The target is NusG, a bacterial transcription termination and antitermination protein. Its binding site spans helices, strands and loops, and mixes hydrophobic patches with charged side chains.

Target sequence: MFRWYVINTYSGHENKVKNNLEHRVQTMGQGRKVRQVVVPTEQVQEIKDGRKVSVEKRTMPGYVLVQMEMTDEAWGLVKNTPGVTGFVGSRNKPLPLSQSEVDNLLHTETPGAAQPAAGQPSGGGERPKPRAQYEIGETVKVISGPLSDFSGEIAEINDDAAKLKVLVSIFGRETPVEVGYDQVKKV

Starting sequence of the 86-residue helical minibinder: SAAAQIYMALYLFLVDLVSEAEVALDLKRKGRSKKTKKEQRAEARRFKRAYRQIRKAVRVYRRETGIAADTLIRLLRRARRLIRAQ

Computed backbone of the complex, before any changes:
Amino acid sequence: MFRWYVINTYSGHENKVKNNLEHRVQTMGQGRKVRQVVVPTEQVQEIKDGRKVSVEKRTMPGYVLVQMEMTDEAWGLVKNTPGVTGFVGSRNKPLPLSQSEVDNLLHTETPGAAQPAAGQPSGGGERPKPRAQYEIGETVKVISGPLSDFSGEIAEINDDAAKLKVLVSIFGRETPVEVGYDQVKKV
Amino acid sequence: SAAAQIYMALYLFLVDLVSEAEVALDLKRKGRSKKTKKEQRAEARRFKRAYRQIRKAVRVYRRETGIAADTLIRLLRRARRLIRAQ
């Protein structure tokens, strides 16, 4: 039975891991057990030289999705692929995602429809934009949405979109989430 | 998308909570915990606080997105059972 699993990788190595895993699956005869390897991304508009361009960004840095049948051989092949630190799961047992959850995670917007809500300041607009008073490395608390009351450190600031990437954590695992300037406060 | 990022964060938080609670319980049952009783009680309170925080976040997530989030609910139930067994 094929199911979707999450593997943890070294940050920035996601595409390298995908390529290595796909190669190893073929050369080690596990092609019938590993169906897909996906690095989750979305298209994001950025302003370059006063123009909007579509840039592909990873939505879950350090994580890769694998559709596979879980056998000891397939598990070992994936686990031993360079750059893989392990499967996400309880008691070192991989926990599969449901199909509806995978569909939500793999959903990518079309480039023309991918507009950041706070990132629609016009590059040719004459209105002043609020400037961020945040710095990378600051600790903030989320004040709205499902992650309200969670805390994290700012990893990226996008002034054009008025968005922050915050690494939210409870047990030391940092999970990136994008929030607006008005959705956080300094701690 | 924002909904996908929030979902993955909640999923990973729950996996961590369940994993930590399982390890703590296993060590206690085998008599191999290196923690004092005071430290064990503090750890159990930390698990319970995290559980409540994540449960609230999952409820808000389901309300705001309409996504059933069945895996998150199953993990919440598992976490609750592990915490009660502490």
């Amino acid at each position: 039975m094929f199911r979707w699993y999450v593997i943890n990788t070294y940050s920035g190595h996601e595409n390298k891991v995908k390529n290595n895993l796909e190669h190893r699956v073929q050369t080690m005869g596990q092609g019938r057990k590993v169906r897909q390897v996906v690095v989750p991304t979305e298209q994001v508009q950025e302003i370059k030289d006063g123009r909007k361009v579509s840039v592909e960004k990873r939505t879950m840095p350090g994580y890769v999705l694998v559709q596979m049948e879980m056998t000891d051989e397939a598990w070992g092949l994936v686990k031993n692929t360079p750059g893989v630190t392990g499967f996400v799961g309880s008691r070192n047992k991989p926990l599969p995602l449901s199909q509806s959850e995978v569909d939500n995670l793999l959903h990518t917007e079309t480039p023309g429809a991918a507009q950041p809500a706070a990132g629609q300041p016009s590059g040719g607009g004459e209105r002043p934009k609020p400037r961020a008073q945040y710095e990378i490395g600051e600790t903030v608390k989320v004040i709205s949405g499902p992650l309200s009351d969670f805390s994290g450190e700012i990893a990226e600031i996008n002034d054009d979109a008025a968005k922050l990437k915050v690494l939210v954590s409870i047990f030391g695992r940092e999970t990136p989430v994008e929030v607006g300037y008005d959705q956080v406060k300094k701690v | 998308s924002a909904a996908a990022q929030i979902y993955m964060a909640l999923y990973l938080f729950l996996v961590d909570l369940v994993s930590e609670a399982e390890v703590a319980l296993d060590l206690k049952r085998k008599g191999r915990s290196k923690k004092t009783k005071k430290e064990q009680r503090a750890e159990a309170r930390r698990f319970k606080r995290a559980y409540r925080q994540i449960r609230k976040a999952v409820r808000v997530y389901r309300r705001e997105t309409g996504i059933a989030a069945d895996t998150l609910i199953r993990l919440l139930r598992r976490a609750r059972r592990l915490i009660r067994a502490q």

All structures and outcomes here come from comparing computed models, not from measurements. Each variant is made from the best design so far, called the working design, and is judged against it.

Glu64Ser, in the binder's second helix, is predicted to match the starting design. Glutamate rests against target Pro146, whereas serine only grazes it, so this contact appears to contribute little. The edit is not kept.

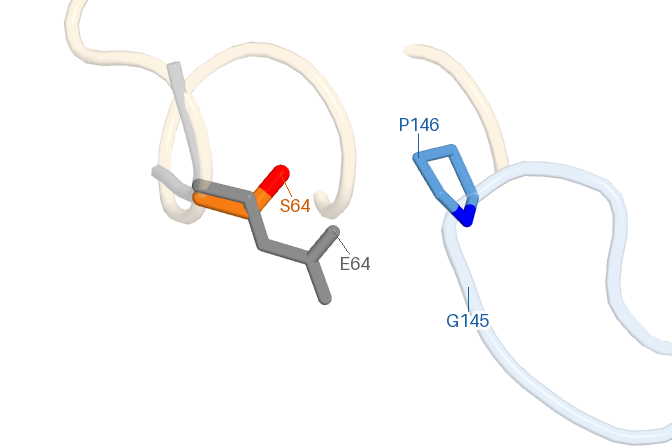
Glu64Ser beside target Gly145 and Pro146, with the old side chain gray, the new one orange and target residues blue. Each close-up shows one of several predicted models, with close polar atoms joined by dashes; the text follows the consensus of the predictions, so the two can differ.

Phe13Gly, in the first helix, strengthens the modelled association and is carried forward. Phenylalanine contacts target Phe150, Val168, Ser169, Ile170 and Thr175, while glycine only brushes Ile170 and Phe171. Elsewhere, binder Ser1 and Gln5 gain contacts with target Thr108 and Val177, respectively, and binder Asp16 loses its packing against target Arg173. The ring may have crowded the site, so that removing it lets the helix settle.

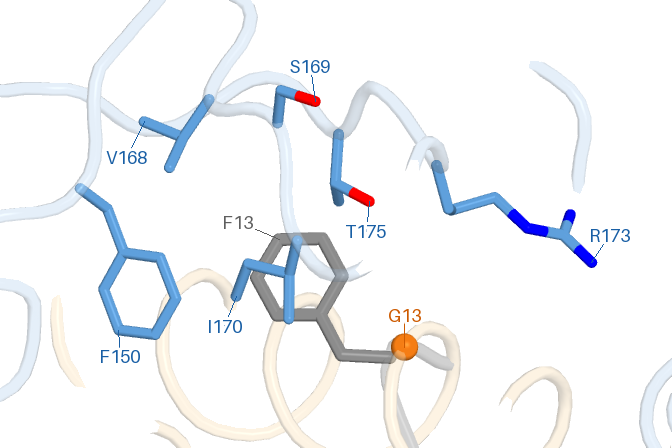
Phe13Gly with target Phe150, Val168, Ser169, Ile170 and Thr175.

With Ile6Thr, also in the first helix, the binder is predicted to grip the target better, and the edit is kept. Both side chains lie against target Pro146 and Leu147, and binder Asp16 loses contact with target Phe171. These contacts do not explain the advantage of the smaller, more polar threonine.

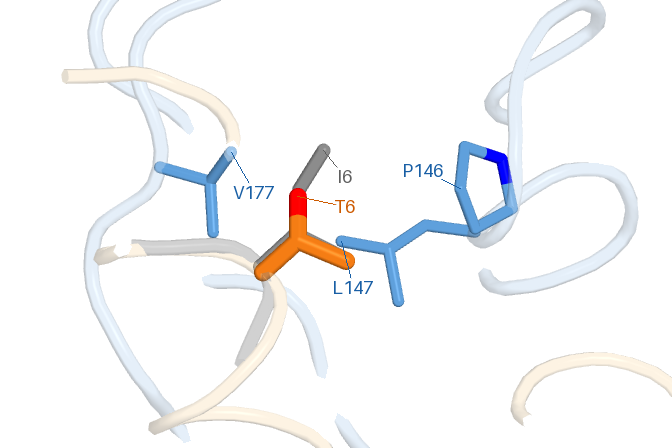
Ile6Thr with target Pro146, Leu147 and Val177.

The design bearing Ala9Ile is expected to engage the target less tightly than the working design. This first-helix alanine touches target Thr175, and isoleucine also reaches Leu147, Ile170 and Val177. However, binder Gln5 loses both its contact with target Val177 and its hydrogen bond to the target Glu178 backbone, suggesting that the added bulk displaces the start of the helix.

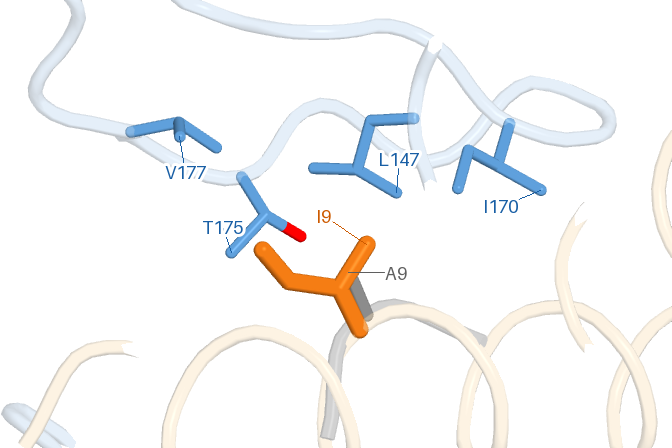
Ala9Ile with target Leu147, Ile170, Thr175 and Val177.

For Val60Ala, predicted affinity is about level. Either side chain at this second-helix position meets target Pro146, so the extra methyl groups of valine seem dispensable. The working design stays as it is.

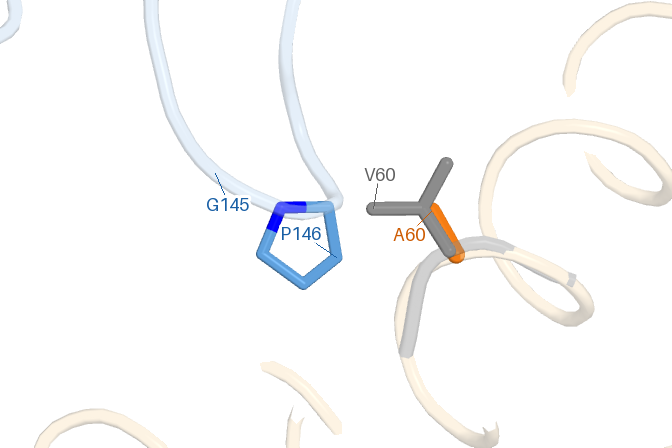
Val60Ala with target Gly145 and Pro146.

Gln53Tyr ranks alongside the working design in the predictions and is not adopted. Tyrosine preserves this second-helix contact with target Phe150 but gives up glutamine's hydrogen bond to the target Asp149 backbone. Aromatic packing, or a regained contact between binder Asp16 and target Phe171, may offset the loss.

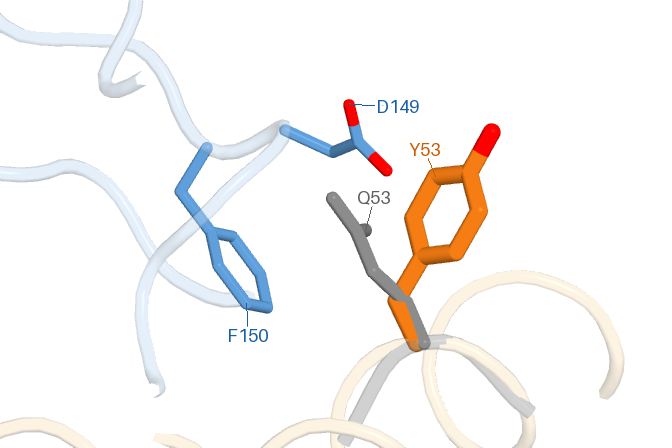
Gln53Tyr with target Asp149 and Phe150.

Leu75Phe, in the third helix, weakens the computed association. Leucine scarcely reaches target Leu95, while phenylalanine sits against it. A fuller hydrophobic contact does not account for the decline, although the rigid ring may be harder to accommodate.

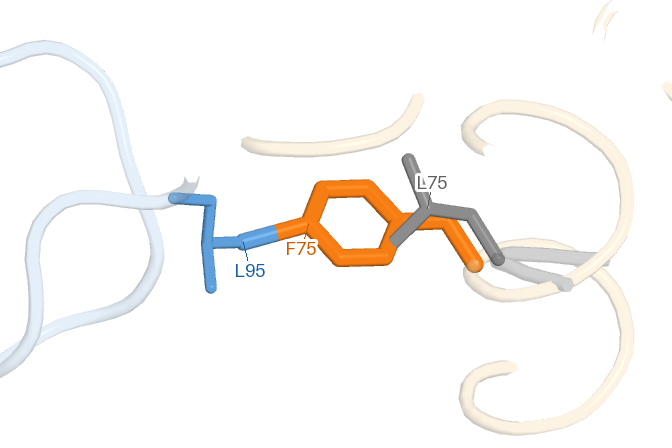
Leu75Phe with target Leu95.

With Ala9Trp, the binder's modelled hold on the target is poorer. The indole extends beyond target Thr175 to Leu147, Pro176 and Val177. As with isoleucine, binder Gln5 loses its links to target Val177 and Glu178, and here binder Leu10 also parts from target Leu147. The new contacts appear to come at the expense of more useful ones.

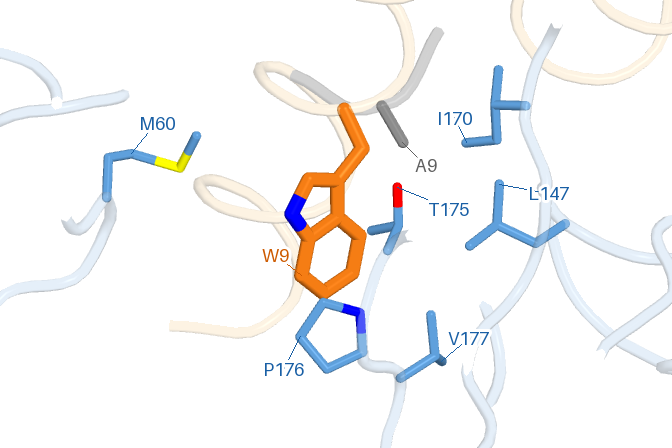
Ala9Trp with target Leu147, Thr175, Pro176 and Val177.

The design carrying Ala4Leu is predicted to bind about as tightly as the working design, which is retained. Both residues, near the start of the first helix, touch target Leu105. Binder Tyr7 gains contact with target Leu97, while binder Met8 loses target Leu105 and binder Ser1 loses target Thr108, plausibly an even exchange.

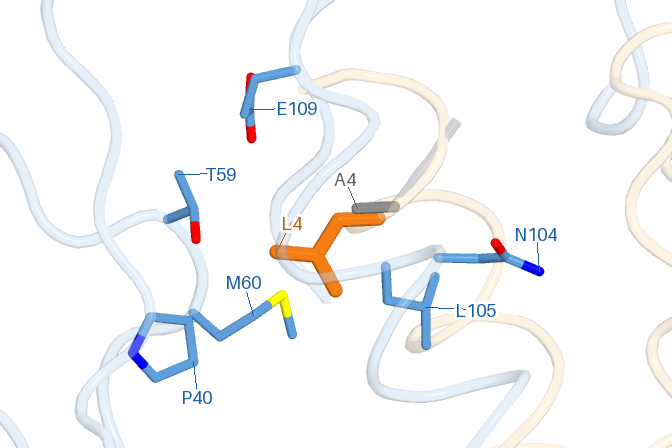
Ala4Leu with target Thr59, Met60, Asn104 and Leu105.

Glu20Arg leaves the computed affinity roughly unchanged and is set aside. Glutamate and arginine at this first-helix position both lean on target Phe171, although binder Arg46 loses its own contact with that ring. Tolerance of the charge reversal suggests that the sign of the charge matters little here.

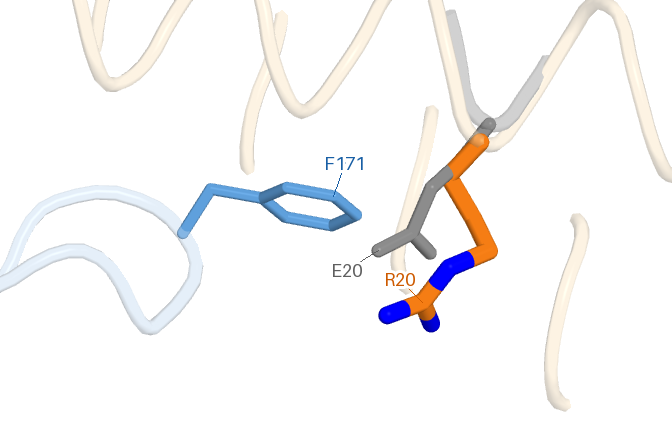
Glu20Arg with target Phe171.

Ala57Val, in the second helix, is predicted to underperform the working design by a wide margin. Alanine fits against target Phe150, and valine additionally meets Pro146 and Leu147. Binder Leu10 loses contact with target Leu147, and binder Gln53 loses its hydrogen bond to the target Asp149 backbone. The branched side chain probably acts as a wedge in a space suited to a methyl group.

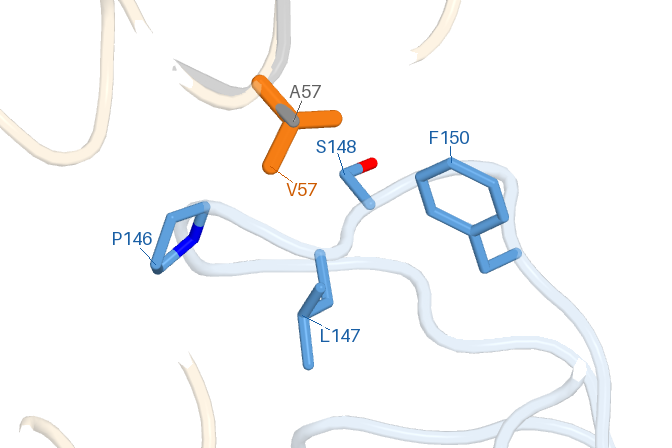
Ala57Val with target Pro146, Leu147, Ser148 and Phe150.

Val15Phe, in the first helix, weakens the predicted association. Valine nestles against target Val88 and Gly89, whereas phenylalanine meets Ser90 and Leu95 instead. Binder Tyr11 also loses target Val88, and the backbone of binder Ser1 loses a hydrogen bond to target Glu42. The compact valine seems the better fit for this target loop.

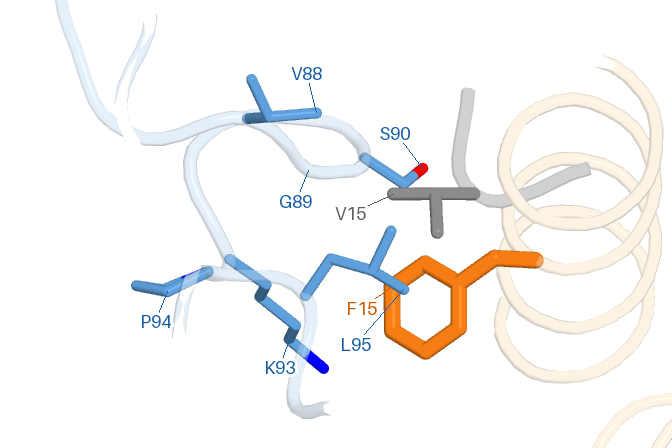
Val15Phe with target Val88, Gly89, Ser90 and Leu95.

With Ala9Tyr, the binder is expected to grip the target less well. Tyrosine keeps the contact with target Thr175 and adds Met60 and Val177, but binder Gln5 again loses target Val177 and its hydrogen bond to Glu178. Aliphatic and aromatic replacements share this pattern, which points to size as the likely problem.

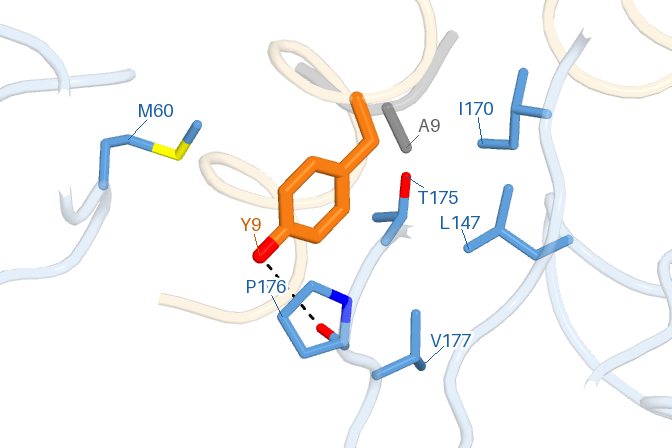
Ala9Tyr with target Met60, Thr175 and Val177.

The design bearing Asp16Pro is modelled as binding less tightly than the working design. Aspartate forms a salt bridge with target Arg173, while proline contacts target Phe171 instead, and binder Leu12 loses Arg173 too. Both the missing charge pair and the strain of a proline in the middle of the first helix could contribute.

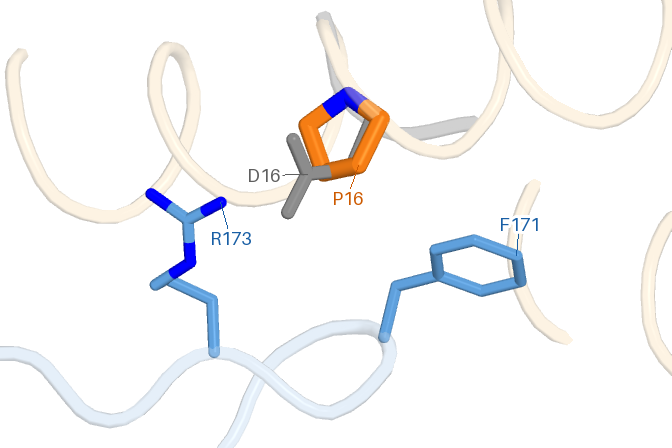
Asp16Pro with target Phe171 and Arg173.

For Ile67Gln/Asp70Pro, predicted affinity rises, and both edits are kept. In the loop before the third helix, glutamine preserves isoleucine's contact with target Asn104 and adds a hydrogen bond to it. Proline lies against target Glu101, which aspartate only skims, and binder Tyr7 gains contact with target Leu97. Proline often suits the start of a helix, and here it also removes a negative charge near a glutamate. Neither edit is tested alone, so their contributions cannot be separated.

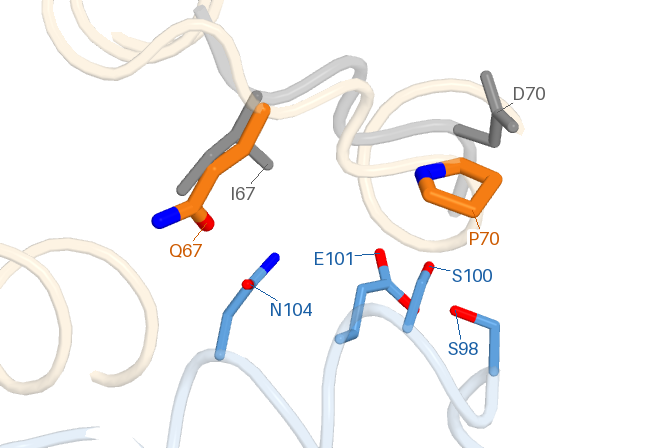
Ile67Gln/Asp70Pro with target Ser98, Ser100, Glu101 and Asn104.

The best design of the series combines Ile6Thr/Phe13Gly/Ile67Gln/Asp70Pro. It ranks far above the starting design in the predictions, and its interface is modelled with confidence.

Final sequence: SAAAQTYMALYLGLVDLVSEAEVALDLKRKGRSKKTKKEQRAEARRFKRAYRQIRKAVRVYRRETGQAAPTLIRLLRRARRLIRAQ

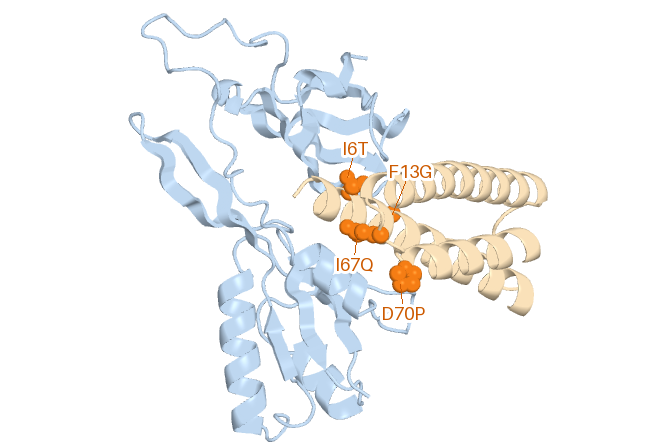
The final complex, with the target pale blue, the binder pale orange and side chains that differ from the start as orange spheres.

The predictions favor a binder whose first helix carries much of the interface. Its hydrophobic residues Tyr7, Met8, Tyr11, Leu12 and Val15 cover target Met60, Tyr63, Val88, Leu95, Leu97 and Leu105, while binder Thr6 and Leu10 meet target Leu147. The second helix adds largely nonpolar contacts with target Pro146, Phe150, Ile170 and Phe171. Polar partners complete the fit: binder Asp16 and Lys56 pair with target Arg173 and Asp149, respectively, and binder Gln5 hydrogen bonds to the target Glu178 backbone. Near target Glu101 and Asn104, binder Gln67 and Pro70 are favored as a pair.

The models also favor small residues at close approaches, with glycine preferred to phenylalanine at binder position 13 and alanine preferred at 9 and 57. Binder positions 4, 20, 53, 60 and 64 tolerate the replacements tried, without clear benefit. The predictions argue against proline in place of binder Asp16, phenylalanine at 15 or 75, and added bulk at 9 or especially 57, even when the larger side chain touches more of the target.